Biochemist: How does a binder cover a greasy patch spread over a helix, strands and an N-terminal tail, while suiting the polar groups around it? That is the problem posed by eukaryotic Sm protein F.

The target sequence is: MAQLPLNPKPFLNGLTGKPVMIKLKWGMEYKGYLVSVDGYMNMQLANSEEFIDGTFTGNLGEILIRCNNVLYIRGVEDEDDGEDASMNT

The starting minibinder, our first reference, is: SPMTKKELARSVLENREDYRPDYREILEENLKEEGILDKLTEEQYEDMFDFFMILAYIYSEYILRNN

This is the structural model for those sequences.
């Protein structure tokens, strides 16, 4: 195997308290502050905003995102010029 | 050209390798520490494994980029 066997738990925990972008497998994206991550890796966001196909569709406030729906998560400050740049308001 | 995070995550899910005992071992140790390993259905565990693998690849890229 060419891959390093890294435990990503520190990466995910390190995003707590920061603005994040979470993309779901289903196409929706959520931007908000990562309030907590539980032992099931479910993520609670505050001040969340929903984007569909890069278009803002609403403020949702506090939401819980279950890990089985997540395609990926990133810090907003860590990647300003990715393919998701169209979600900047 | 390097893959975006979206492309990387899609690749992990589409080319999923069920035969990754090294990463499964790490995930299971984490879940055991949380006291939940015995409480998961097979479907829940495999969903968690998929997300865990995506995170591992993203984190690996982050480390390489910052070194």

Structural biologist: Every structure and binding change here is a computed prediction, unconfirmed by measurement. Initially, the binder's third helix sets Phe51 against target Met41 and Met43, and Leu55 against target Pro8, Phe11 and Leu12. Each round mutates the reference, meaning the best binder so far.

Biochemist: With leucine 31 to asparagine and leucine 55 to isoleucine, does predicted binding match, exceed or fall short of the reference?

Structural biologist: It falls far short. Leu55 fills a hydrophobic patch and Leu31 only grazes target Gly39, but the variant cannot be placed reliably, so neither mutation can be singled out.

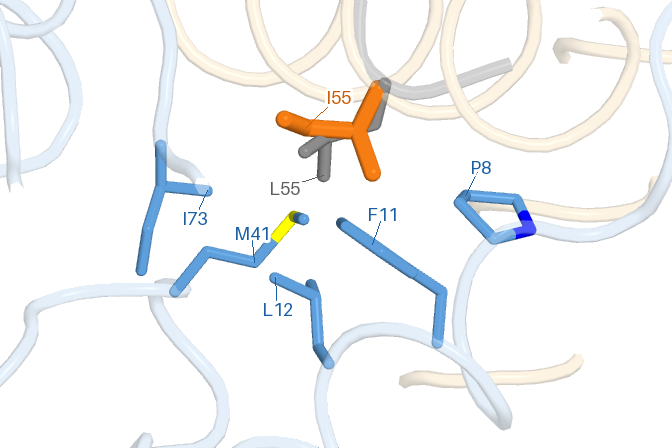
Leucine 55 to isoleucine, old side chain gray and new orange, with target Pro8, Phe11 and Leu12 in blue. Here and below, any dashes link polar atoms that lie close in one sampled model; a bond that most other predictions lack is treated as absent in the text.

Biochemist: Is binding better after leucine 13 to glycine, isoleucine 26 to valine and phenylalanine 52 to tyrosine?

Structural biologist: No, it's predicted to be worse. In a shifted pose, Tyr52 keeps target Pro8, adds Met41 and hydrogen-bonds to Asn7, while Val26 retains the old contacts. Gly13 loses target Lys25 and may loosen its own helix.

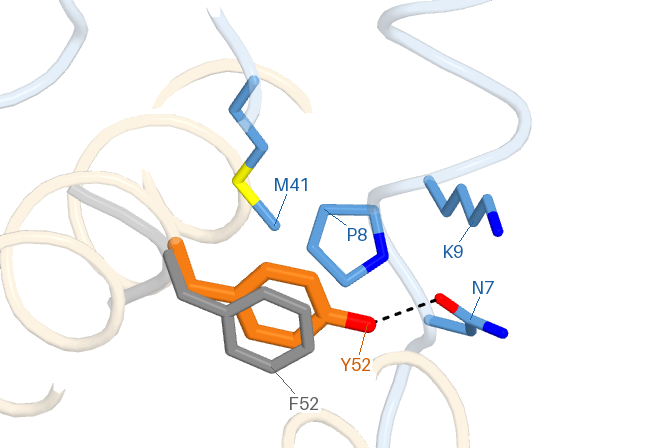
Phenylalanine 52 to tyrosine, with target Asn7, Pro8 and Met41.

Biochemist: What's the verdict on glutamate 17 to aspartate with methionine 48 to tryptophan?

Structural biologist: Unfavourable, with weaker modelled binding. Position 17 has no stable partner either way. Trp48 keeps target Met41 and hydrogen-bonds to the Gly39 backbone, but loses Tyr40 as the binder moves. The double ring may fit less easily than flexible methionine.

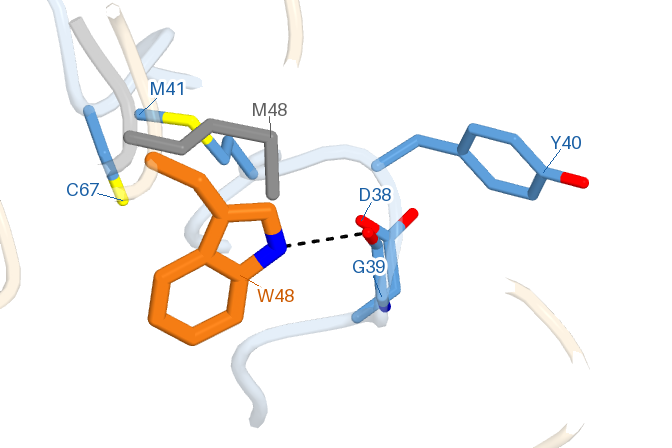
Methionine 48 to tryptophan, with target Gly39, Tyr40 and Met41.

Biochemist: Sort glutamate 17 to threonine with methionine 48 to tyrosine: stronger, weaker or no change?

Structural biologist: Essentially no predicted change, so the reference stays. Thr17 remains unengaged. The pose shifts here too, but Tyr48 keeps target Tyr40 and Met41, adding Cys67 and a hydrogen bond to Tyr40's backbone. A single ring seems tolerable.

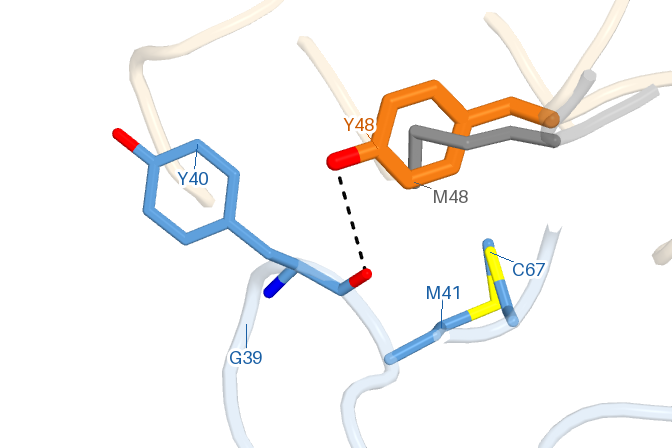
Methionine 48 to tyrosine, with target Tyr40, Met41 and Cys67.

Biochemist: Do lysine 39 to glutamate, leucine 55 to tyrosine and serine 60 to arginine favour binding or disfavour it?

Structural biologist: They strongly disfavour it in the prediction, leaving no dependable pose. Lys39 and Ser60 only brush the target, so I suspect Tyr55, which would bring a hydroxyl into leucine's nonpolar site.

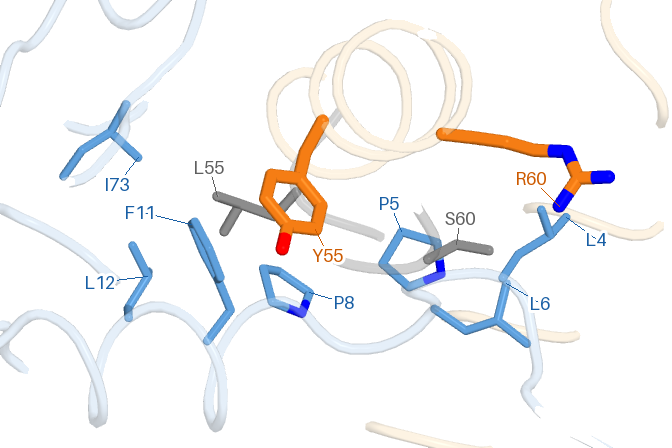
Leucine 55 to tyrosine and serine 60 to arginine, with target Leu6, Pro8 and Phe11.

Biochemist: Would leucine 27 to valine with glutamate 34 to aspartate compromise the hold?

Structural biologist: Yes, a weaker hold is expected. Asp34 preserves the salt bridge to target Lys9 but loses Gly39, and Val27 gives up a faint touch on target Met41. Elsewhere, contacts with target Pro5 and Leu6 disappear, perhaps because shorter side chains reseat the second helix.

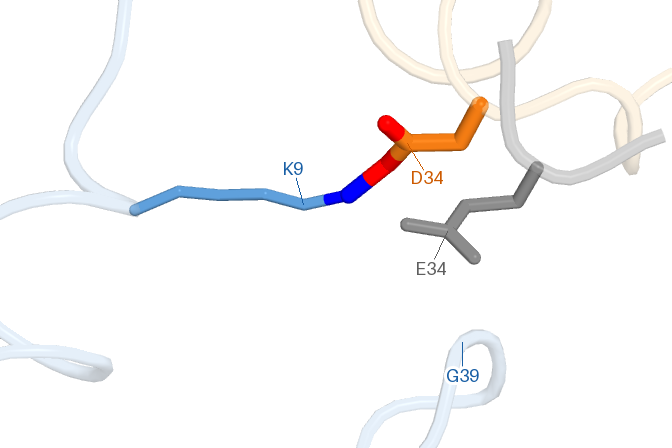
Glutamate 34 to aspartate, with target Lys9 and Gly39.

Biochemist: Does tyrosine 19 to proline with phenylalanine 52 to aspartate match, beat or trail the reference?

Structural biologist: Its computed binding trails badly, and no convincing complex emerges. Aspartate would put charge where Phe52 covers target Pro8. Tyr19 has no lasting contact, but proline could disturb its helix.

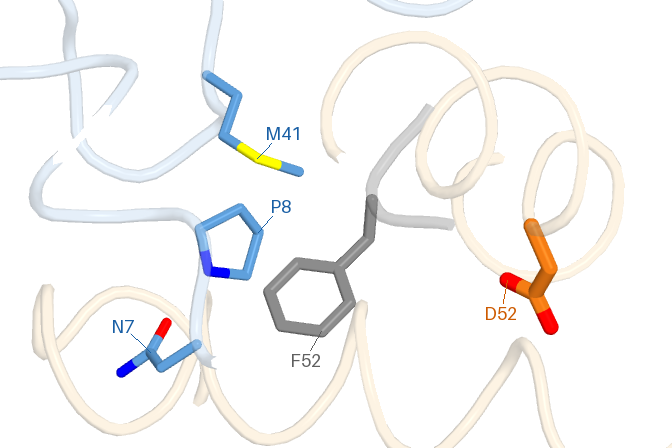
Phenylalanine 52 to aspartate, overlaid on the reference pose, with target Asn7, Pro8 and Met41.

Biochemist: Is binding better after lysine 5 to leucine, alanine 9 to aspartate and tyrosine 23 to aspartate?

Structural biologist: No, it's predicted to be far worse. Positions 5 and 9 both let go of the target strand around Tyr72. Tyr23 hydrogen-bonds to the backbone of target Leu4 and Leu6, whereas Asp23, probably too short, scarcely reaches Leu6.

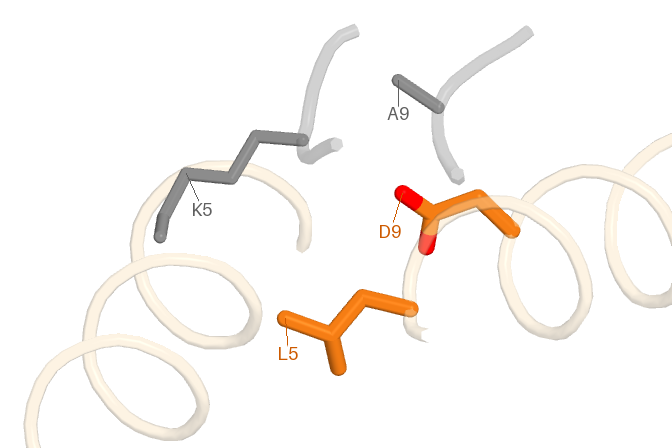
Lysine 5 to leucine and alanine 9 to aspartate, with the old binder overlaid on the new pose and no target residue near enough to draw.

Biochemist: Your verdict on leucine 55 to phenylalanine with tyrosine 59 to serine?

Structural biologist: Very unfavourable for modelled binding, with the placement left uncertain. Both original residues lean on target Phe11, and Tyr59 also covers target Leu6, a surface serine could hardly span.

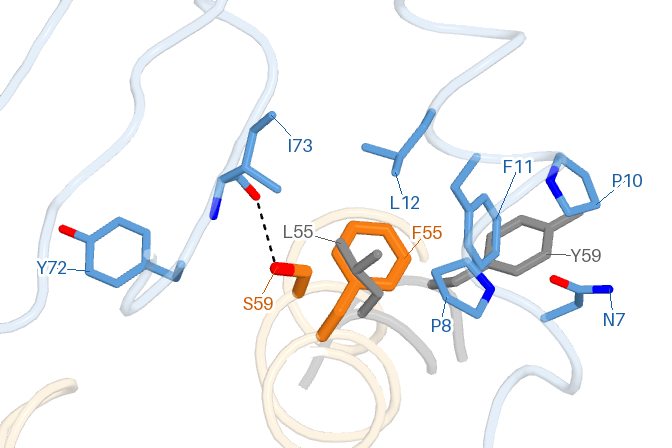
Leucine 55 to phenylalanine and tyrosine 59 to serine, with target Pro8, Phe11 and Leu12.

Biochemist: Stronger, weaker or unchanged: lysine 6 to serine, leucine 31 to asparagine and alanine 56 to tryptophan?

Structural biologist: Much weaker, by prediction, with no trustworthy pose. Serine removes a like charge near target Lys23, but also a side chain touching target Tyr72 and Glu83. Trp56 might crowd target Pro8, and Asn31 might unsettle the binder's fold.

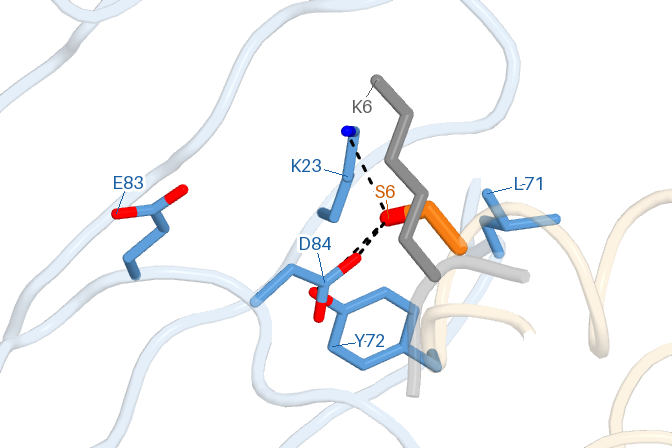
Lysine 6 to serine, with target Lys23, Tyr72 and Glu83.

Biochemist: Does leucine 55 to phenylalanine with isoleucine 58 to alanine favour binding or disfavour it?

Structural biologist: Neither, the prediction suggests, so neither is kept. In an altered pose, Phe55 retains leucine's partners and adds target Ile73, while position 58 stays marginal. The earlier Phe55 setback may therefore reflect losing Tyr59, or Ala58 may make room here.

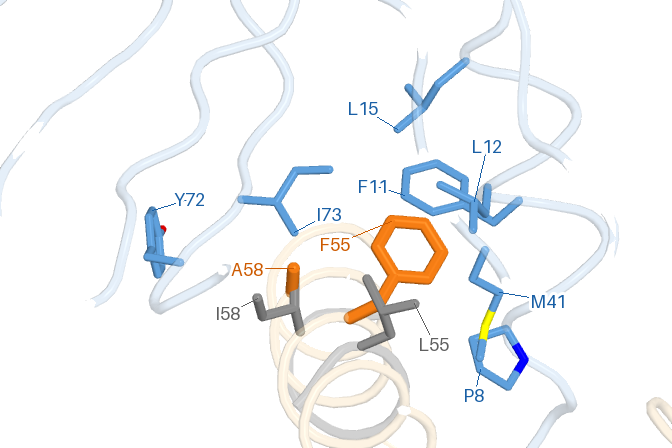
Leucine 55 to phenylalanine and isoleucine 58 to alanine, with target Phe11, Leu12 and Ile73.

Biochemist: Would leucine 13 to tyrosine, phenylalanine 52 to isoleucine and tyrosine 59 to leucine loosen the hold?

Structural biologist: Yes, that's the expectation. Tyr13 keeps target Lys25, Ile52 adds target Met41, and Leu59 trades target Leu6 for Pro8. Binder Tyr23 also loses its hydrogen bond to that leucine, suggesting a poorer grip on the tail.

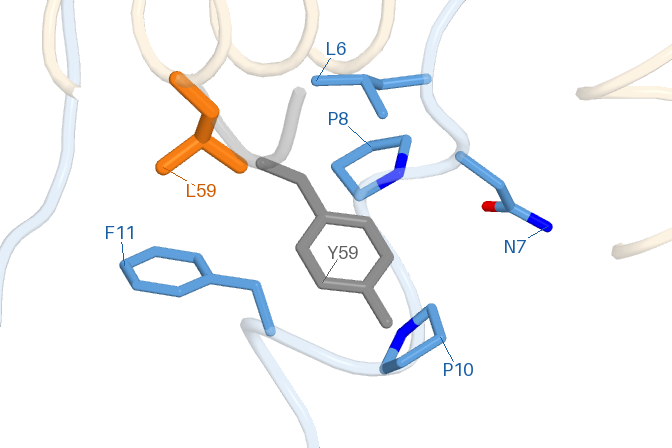
Tyrosine 59 to leucine, with target Leu6, Pro8 and Phe11.

Biochemist: With lysine 5 to histidine, leucine 55 to tyrosine and alanine 56 to glutamine, does binding match, exceed or fall short?

Structural biologist: It falls far short in the model, with no clear arrangement. Lys5 ordinarily meets target Tyr72 and Arg74, while Leu55 and Ala56 meet target Pro8, which may resist larger, more polar neighbours.

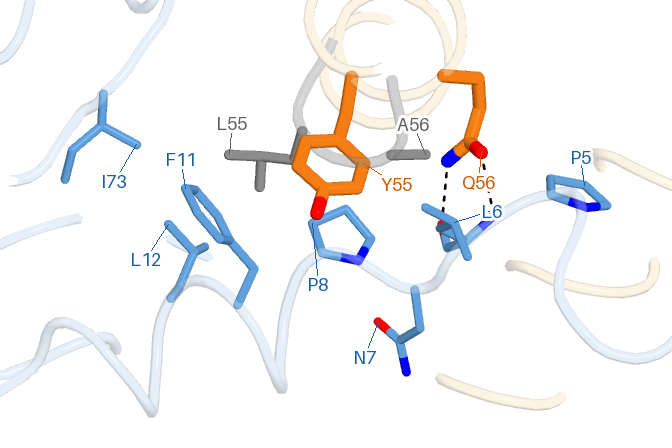
Leucine 55 to tyrosine and alanine 56 to glutamine, with target Pro8, Phe11 and Leu12.

Biochemist: Is binding better after leucine 8 to alanine, aspartate 22 to leucine and leucine 37 to tyrosine?

Structural biologist: Better, yes, as predicted, and this becomes the reference. The binder repositions: Ala8 gains target Leu6, and position 22 moves from target Pro5 to Met1, plausibly a good nonpolar partner for leucine. Position 37 still has no steady contact.

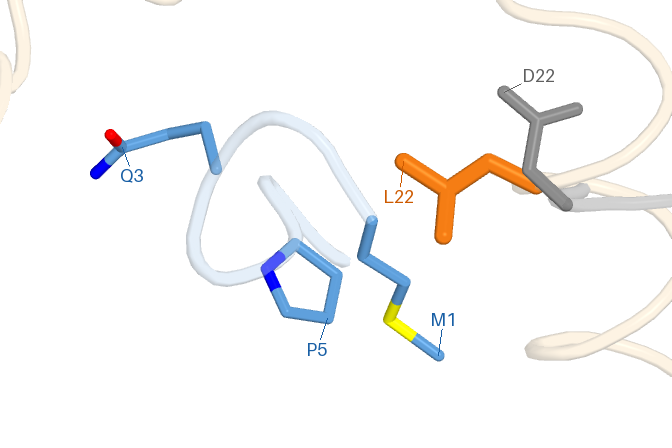
Aspartate 22 to leucine, with target Met1, Gln3 and Pro5.

Biochemist: On that background, what's the verdict on isoleucine 26 to serine with leucine 27 to phenylalanine?

Structural biologist: Favourable: predicted binding improves greatly, and both carry forward. Position 26 switches from target Pro5 to Leu4. Binder Leu22 joins it there, while binder Ala8 and Val12 take up that proline. The small serine may make room for the tail. Position 27 loses its faint touch on target Met41, so contacts don't explain any contribution from Phe27.

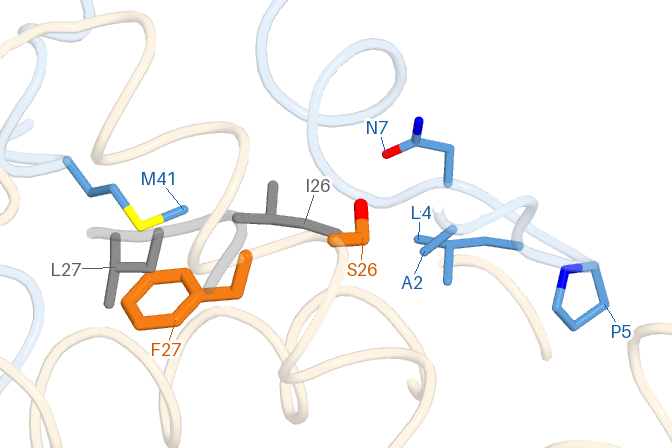
Isoleucine 26 to serine and leucine 27 to phenylalanine, with target Leu4, Pro5 and Met41.

Biochemist: Sort glutamate 29 to methionine with isoleucine 54 to leucine: stronger, weaker or no change?

Structural biologist: No appreciable computed change, and the reference stands. Met29 keeps target Met1 but loses a hydrogen bond to the target's Ala2 backbone. Leu54, like isoleucine, only skims target Val70 and Leu71.

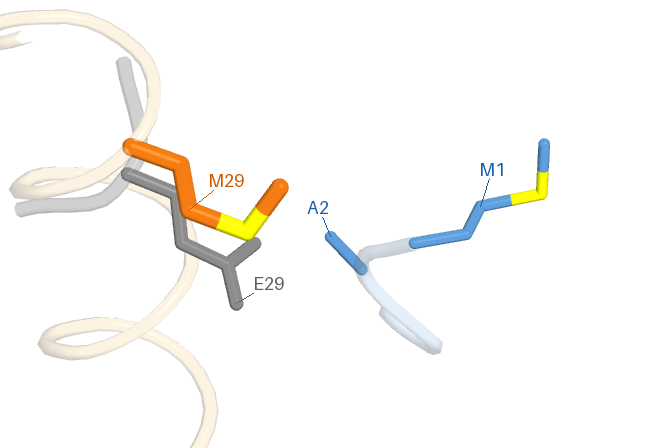
Glutamate 29 to methionine, with target Met1 and Ala2.

Biochemist: Which design comes out best?

Structural biologist: The one carrying Ala8, Leu22, Ser26, Phe27 and Tyr37, predicted to bind far better than the start, with a confidently modelled interface: SPMTKKEAARSVLENREDYRPLYRESFEENLKEEGIYDKLTEEQYEDMFDFFMILAYIYSEYILRNN

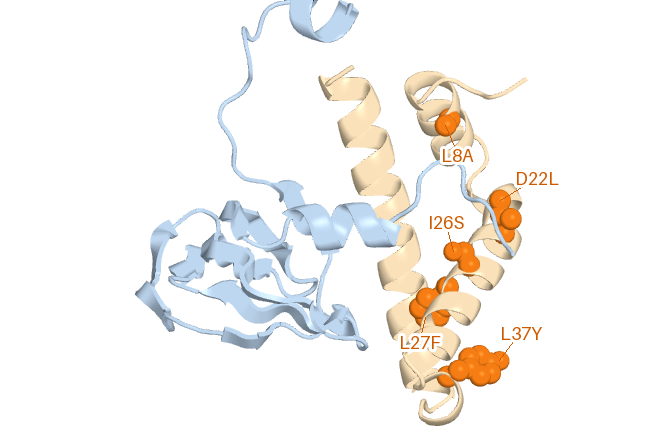
The final complex, target pale blue and binder pale orange, with side chains that differ from the start as orange spheres.

Biochemist: So what does this target want?

Structural biologist: The predictions favour a hydrophobic core: binder Met48 and Phe51 against target Met41 and Cys67, binder Phe52 and Leu55 over target Pro8, and binder Ile58 and Tyr59 against target Phe11. Along the tail, they favour Tyr23 for its backbone hydrogen bond, nonpolar Leu22, and small residues at 8 and 26. At the edge, Glu34 pairs with target Lys9.

Mutations always come in groups here, so individual lessons are inferences. Tyr48 and Phe55 can be tolerated, but the predictions argue against aspartate at 23 or 52, tyrosine at 55, bulk at 56 and losing the ring at 59.